The target is a cyclophilin-like domain-containing protein from Fulvivirga.

Target sequence: MNTDMLTSQIKIIVGSQVFEATLYDNPTSLSLIEQMPFTVELEDYAGKEKIFHPIETLSKTGAPKGADPKVGDIMCYGPWGNIAIFYKNVGYASGLIPMGQMNDIDGFVKALASNSSATFKEDK

Starting antibody Fv, numbered sequentially along each chain: VH: QVQLQESGPGLVAPSQSLSITCTVSGFSLSSAPINWVRQPPGKGLEWLGMILFGSITFYNSALKSRLSISKDNSKSQVFLKMNSLHTDDTARYYCARSGRSGIEYWGQGTTVTVSS VL: DIVLTQSPASLSASVGETVTITCRASGNIDDNLAWYQQKQGKSPQLLVYYAKTLEDGVPSRFSGSGSGTQYSLKINSLQPDDFGSYYCQHSVTSEPTFGGGTKLEIK

In silico complex, binder last:
């Protein structure tokens, strides 16, 4: 209850480029970390998000009603079970579960333009 | 301009299979979910299923054993297949593009009659 | 899964009247509700999403309300073009089903 937010550091690798992200200490983020390392193909959604489905379903335990994503945010959309990495603001949406935030979102989006495959791994 | 157009067989015999093609334009099929919805004559809308990015599919659980949705992004086409047709499957069939909040764009629909 | 029950199944009203139709969910849908209008012989059209937000181009005489499991669509000052069928749909799960519909007829 009176616990400071704990975070995990991860790396997201696109070709030879490495990007860093921070994931929050919540059941949804922890259930993704448990699947690392993994490689997925990212696709674009609505010109605002890079999206993929995790290999295994994520926990929704304790999830908020929704969230208002900001540039660089990493979230799960509960109804579809996908992960979204936001590179534009989209406004409040019900069903979004905050998971963390990426450094250098602009570089990440550019890297995906030439290689849509990314490897996620924990930075221990 | 976003458009969706259904093309189906019109008349099909019971116990046979239904195949409908949805051709889309004005957007990339890889970037938006496509839903299938049907409406029997004089009746309401029934959601059949959808296909998302990564070709992930979700189906109406009551019909799942008879349904298959697939797509070909390079042809801008989405396909609905329904097996083991009954006369109760007579309906207008729509394909429709959705976002997270609702179905924003609908095709005109195609009528399929299941009759011997 | 989530079942949506619309009421009434049909109603008759005159131009200029105000009507309200309801959509009840079998479980909490947290405002993940859309309303659609279908005019005779036409495809459905999105009117309202997130329970209360009007789709672009929809007249302000339409309004959505409610929360939790109980939602309503209100149409003020009915116009001739408003007659037809209305459907609610939830989006809280991967099976986003429709309500049974409400047919609005001219009296």
């Amino acid at each position: 209850m009176n616990t400071d937010m704990l975070t995990s550091q991860i790396k997201i690798i696109v070709g030879s480029q490495v990007f860093e992200a921070t994931l929050y200490d919540n059941p949804t983020s922890l259930s993704l970390i448990e699947q690392m390392p993994f490689t997925v193909e990212l696709e674009d959604y609505a010109g605002k998000e890079k999206i993929f489905h995790p290999i295994e379903t994520l926990s929704k335990t304790g999830a908020p009603k929704g969230a208002d994503p900001k540039v660089g945010d990493i979230m799960c959309y509960g109804p579809w079970g996908n992960i979204a990495i936001f590179y534009k603001n989209v406004g409040y949406a019900s069903g979004l579960i905050p998971m963390g935030q990426m450094n250098d979102i602009d570089g990440f989006v550019k890297a995906l333009a030439s290689n849509s495959s990314a490897t996620f791994k924990e930075d221990k | 301009q976003v458009q969706l157009q259904e093309s189906g067989p019109g008349l099909v015999a019971p116990s046979q299979s239904l195949s409908i093609t949805c051709t889309v334009s004005g957007f990339s099929l890889s970037s938006a979910p496509i839903n299938w919805v049907r409406q029997p004559p004089g009746k309401g809308l029934e959601w059949l299923g959808m296909i998302l990015f990564g070709s992930i599919t979700f189906y109406n659980s009551a019909l799942k054993s008879r349904l298959s949705i697939s797509k070909d992004n390079s042809k801008s086409q989405v396909f609905l297949k329904m097996n083991s047709l009954h006369t109760d499957d007579t309906a207008r069939y729509y394909c429709a593009r959705s976002g997270r909040s609702g179905i924003e764009y609908w095709g005109q629909g195609t009528t399929v009659t299941v009759s011997s | 899964d989530i079942v949506l029950t619309q009421s009434p199944a049909s109603l008759s009203a005159s131009v200029g009247e105000t009507v309200t139709i309801t959509c009840r969910a079998s479980g909490n849908i947290d405002d993940n509700l859309a309303w659609y209008q279908q005019k005779q012989g036409k495809s459905p059209q999105l009117l309202v999403y997130y329970a209360k937000t009007l789709e672009d181009g929809v007249p302000s005489r339409f309004s959505g309300s409610g929360s939790g499991t109980q939602y309503s669509l209100k149409i003020n000052s009915l116009q001739p073009d408003d007659f037809g069928s209305y459907y609610c749909q939830h989006s809280v799960t991967s099976e986003p089903t429709f309500g049974g519909g409400t047919k609005l007829e001219i009296k």

All structures and binding changes here are computed predictions, not measurements.

## Mutant 1

What does VH R100L + VL Y50F do? VH R100 forms a salt bridge with target E49, makes backbone hydrogen bonds with Y45 and Y77, and lies against Y77 and W80. VL Y50 rests on target A93.

The mutant ranks far lower than the start and yields no reliable pose. Losing the arginine's polar contacts is a plausible cause, though the two swaps are not separated here.

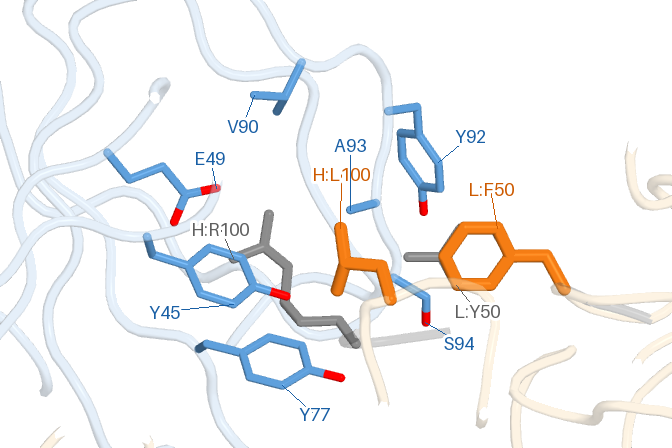
VH R100L + VL Y50F overlaid on the earlier pose, with old side chains gray, new ones orange, and target residues including E49, Y77 and A93 blue. The close-ups each come from a single predicted structure, whose polar contacts are dashed; only those that persist from model to model count as bonds in the text.

## Mutant 2

How does VH F53P fare, replacing a CDR-H2 ring that touches target I51, H53, W80 and N82?

It is predicted to weaken binding. Of those partners, proline keeps only I51. New contacts elsewhere, including VH M50 against target W80, apparently cannot replace the broad aromatic surface.

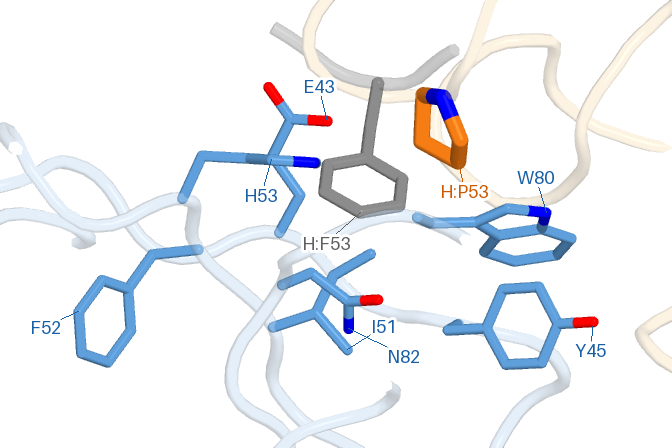
VH F53P beside target I51, H53, W80 and N82.

## Mutant 3

VH I56 leans on target H53, while VH R100 pairs with target E49. What follows from VH I56S + R100W?

Predicted binding weakens sharply, and the complex cannot be placed with confidence. Serine offers less nonpolar surface and tryptophan has no charge, so either could contribute.

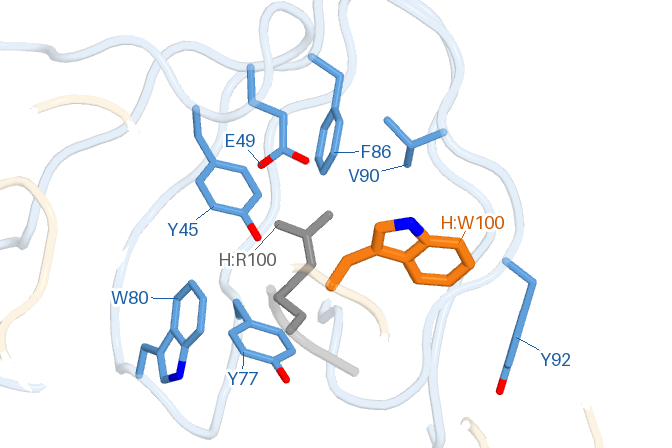
VH R100W overlaid on the earlier pose, near target Y45, E49, Y77 and W80.

## Mutant 4

What about VH R100Y alone, putting a ring where the CDR-H3 arginine meets target Y45, E49, Y77 and W80?

This ranks far lower, with no dependable pose. Tyrosine can both pack and hydrogen-bond, which suggests that arginine's charge or flexible reach matters.

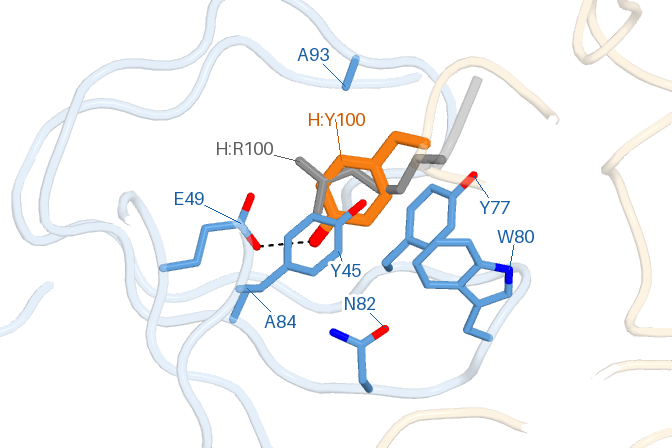
VH R100Y among target Y45, E49, Y77 and W80.

## Mutant 5

How does the compact side chain of VH R100V compare with the arginine that reaches target E49?

The swap is predicted to weaken binding greatly. No trustworthy pose emerges, but a short, uncharged valine could not preserve the salt bridge.

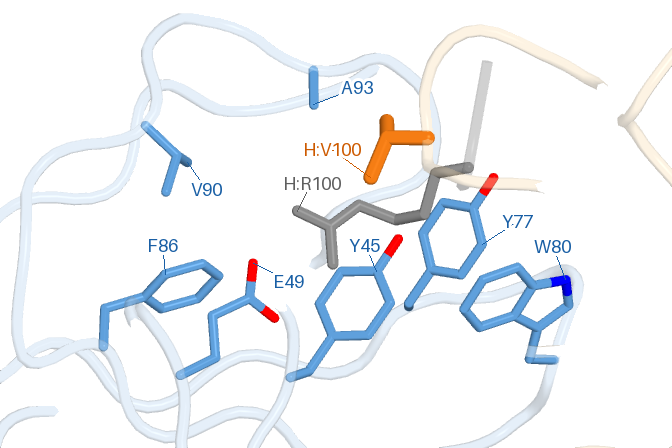
VH R100V overlaid on the earlier pose, near target Y45, E49 and Y77.

## Mutant 6

VL T93, in CDR-L3, only grazes target P79. What does a negative charge do here, through VL T93D?

The ranking is essentially unchanged, and the start remains the running best. Aspartate also just brushes P79, probably too peripheral to matter.

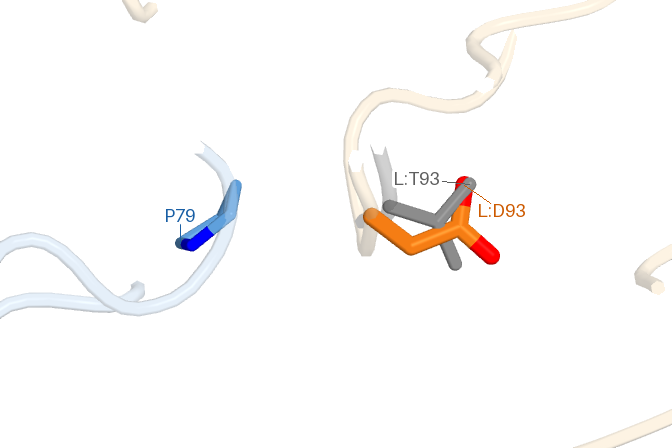
VL T93D beside target P79.

## Mutant 7

VH S31, in CDR-H1, lightly touches target D44, Y45 and A46. What happens when VH S31G removes its side chain?

The swap is predicted to strengthen binding, and this mutant becomes the running best. VH G31 makes a backbone hydrogen bond to target E43, and VH P33 gains contact with target Y45. Glycine's small size and backbone freedom may let the loop settle closer.

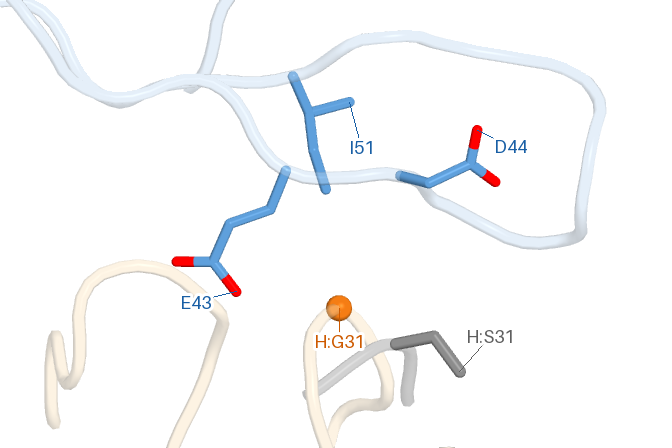
VH S31G near target E43, D44 and I51.

## Mutant 8

VH F53 now touches target E43 as well as I51, H53, W80 and N82, while VH S98 has no lasting target contact. Where does VH F53P + S98A rank?

It ranks lower than the running best. Proline merely skims the target, and backbone hydrogen bonds with target E43 and Y45 disappear, though one forms with A46. The missing ring is the likelier cause, given the result for VH F53P alone.

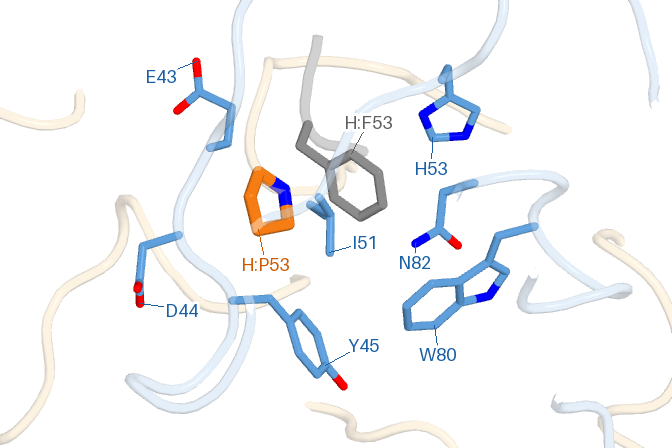
VH F53P near target E43, I51, H53 and W80.

## Mutant 9

What comes of VH P33V + R100Y, when both original residues lie against target Y45 and W80, and the arginine pairs with E49?

Predicted binding weakens greatly, and the pose shifts. Valine keeps only W80, while tyrosine hydrogen-bonds to target E49 and meets Y77, V90 and A93. The lost salt bridge probably contributes, but valine's share is unknown.

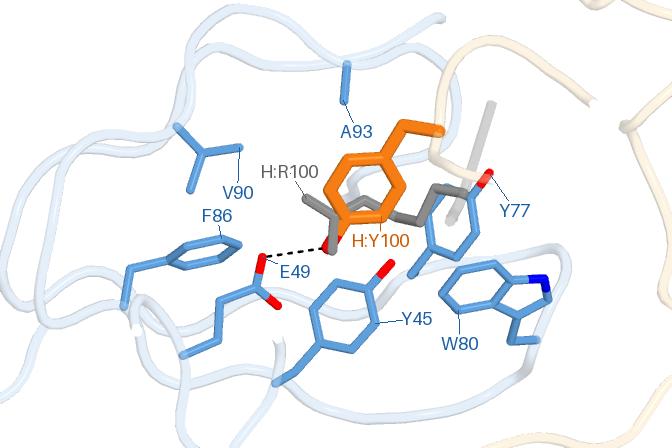
VH R100Y with target E49, Y77, V90 and A93.

## Mutant 10

In the running best, VL Y50 brushes target Y92 and A93, and VL V92 brushes target P79. Does VL Y50F + V92T make a difference?

It ranks about level and is not carried forward. Phenylalanine settles against A93, threonine stays marginal, and VL D30 gains a backbone hydrogen bond with target S94. These added contacts bring no clear predicted benefit.

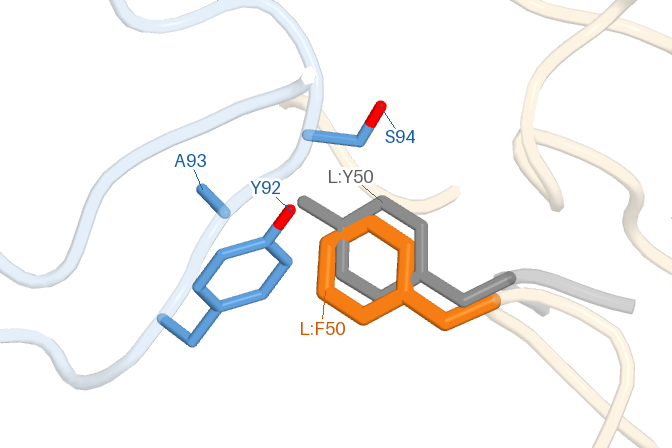
VL Y50F beside target Y92, A93 and S94.

## Mutant 11

With VH G31 in place, how does VH R100Y alone fare at the salt bridge to target E49?

The mutant ranks far lower. Tyrosine fits against target Y45, Y77 and W80 and hydrogen-bonds to E49, but VH F53 and F58 lose contact with W80. A neutral hydrogen bond seems a poor substitute for the charge pair.

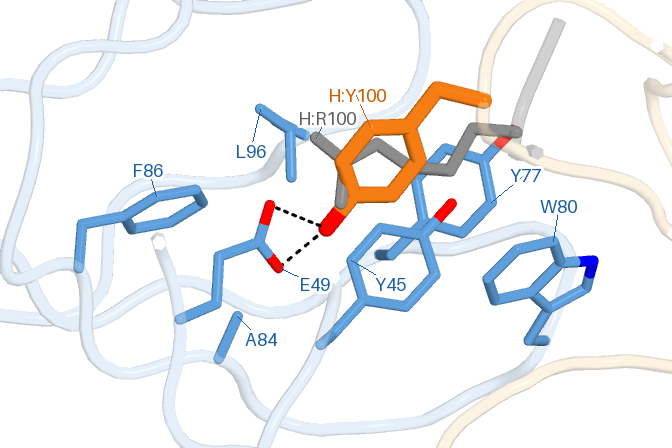
VH R100Y amid target Y45, E49, Y77 and W80.

## Mutant 12

VH S30 hydrogen-bonds to target E43, and VH I56 rests on target H53. What is the effect of VH S30R + I56V?

The pair ranks higher, and both swaps join VH S31G in the running best. Arginine lies against E43 and forms a salt bridge with it, while valine retains H53. VH G31 and G54 lose their backbone hydrogen bonds to E43. The new charge pair may outweigh those losses, though neither swap is tested alone.

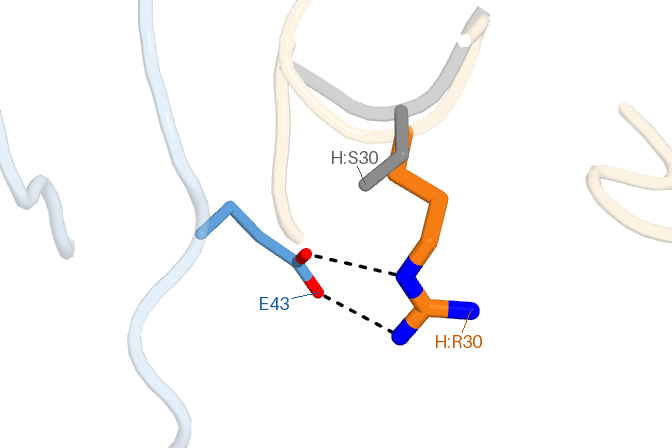
VH S30R beside target E43.

## Mutant 13

VH R30 and R100 now pair with target E43 and E49, respectively. What does VH R100Y do in this setting?

It is predicted to weaken binding severely. Tyrosine again hydrogen-bonds to E49 among the target's aromatic rings, but both salt bridges vanish. The returning bond from VH G31 to E43 apparently cannot compensate.

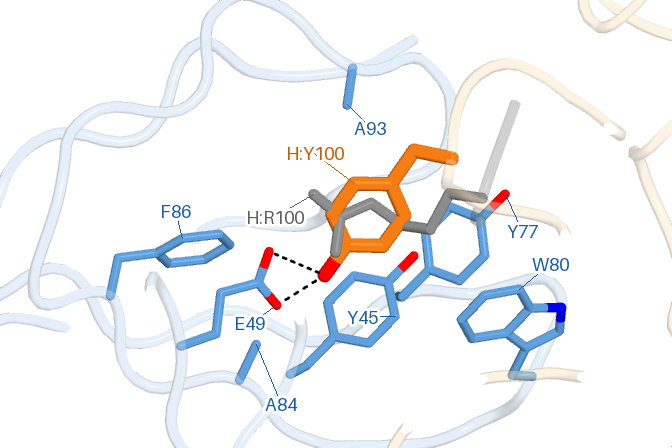
VH R100Y near target Y45, E49, Y77 and W80.

## Mutant 14

VH G31 now only skims target E43, D44, Y45 and I51, as VL S91 does target Y77 and P79. How do the larger side chains of VH G31W + VL S91L perform?

Together they rank far lower. Tryptophan reaches target A46 and G47, while leucine still makes little contact. VH P33 and R100 lose their packing against target Y45, and VH F53 leaves target E43. Bulk in CDR-H1 may pry these neighbors away, although the leucine could share the blame.

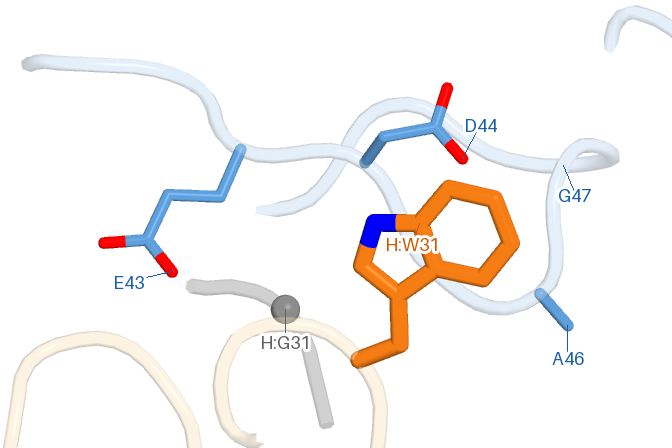
VH G31W near target E43, D44, A46 and G47.

## Mutant 15

What results from VH R100Y + VL N32L, which replaces the salt-bridge partner of target E49 and a CDR-L1 hydrogen-bond partner of target S94?

Predicted binding is much weaker. Tyrosine hydrogen-bonds to E49, and leucine simply rests against S94. VH R30 loses its salt bridge, while backbone bonds to target E43 return and VL D31 pairs with target K65. VH R100Y alone causes a large drop, so the leucine's effect is unclear.

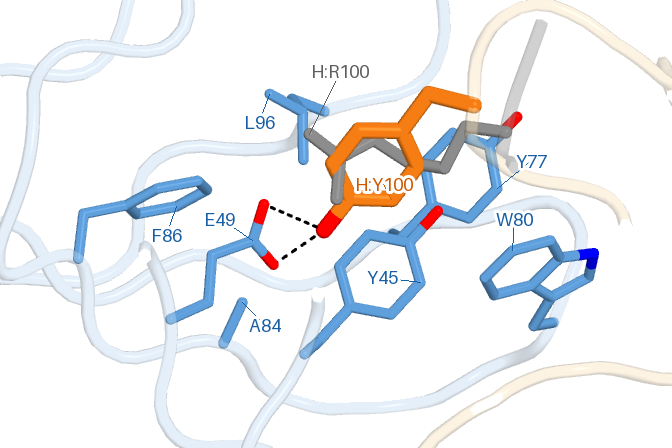
VH R100Y surrounded by target Y45, E49, Y77 and W80.

## What the predictions favor

The overall best carries VH S30R + S31G + I56V, ranks far higher than the start, and has a confidently predicted interface: VH: QVQLQESGPGLVAPSQSLSITCTVSGFSLRGAPINWVRQPPGKGLEWLGMILFGSVTFYNSALKSRLSISKDNSKSQVFLKMNSLHTDDTARYYCARSGRSGIEYWGQGTTVTVSS VL: DIVLTQSPASLSASVGETVTITCRASGNIDDNLAWYQQKQGKSPQLLVYYAKTLEDGVPSRFSGSGSGTQYSLKINSLQPDDFGSYYCQHSVTSEPTFGGGTKLEIK

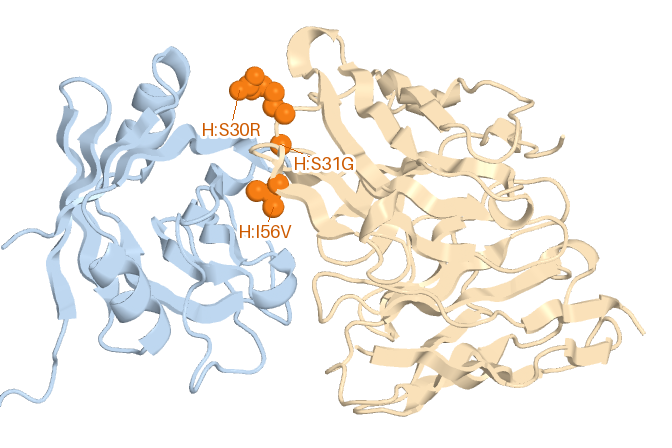
The final complex, with the target pale blue, the binder pale orange and the changed side chains as orange spheres.

Above all, the predictions favor arginine at VH 100, where it pairs with target E49 and lies among Y45, Y77 and W80. They also favor a broad aromatic ring at VH 53, spanning target I51, H53, W80 and N82, with VH P33, M50, L52 and F58 completing a nonpolar cover for W80.

In CDR-H1, glycine is preferred at VH 31. Arginine at VH 30, facing target E43, is favored jointly with valine at VH 56 against target H53. VL D30, N32 and Y50 add contacts with target K65, S94 and A93, respectively, and the modest swaps tried at VL 50, 92 and 93 change little.

The predictions argue against uncharged replacements at VH 100, proline at VH 53, and the combination of bulky residues at VH 31 and VL 91.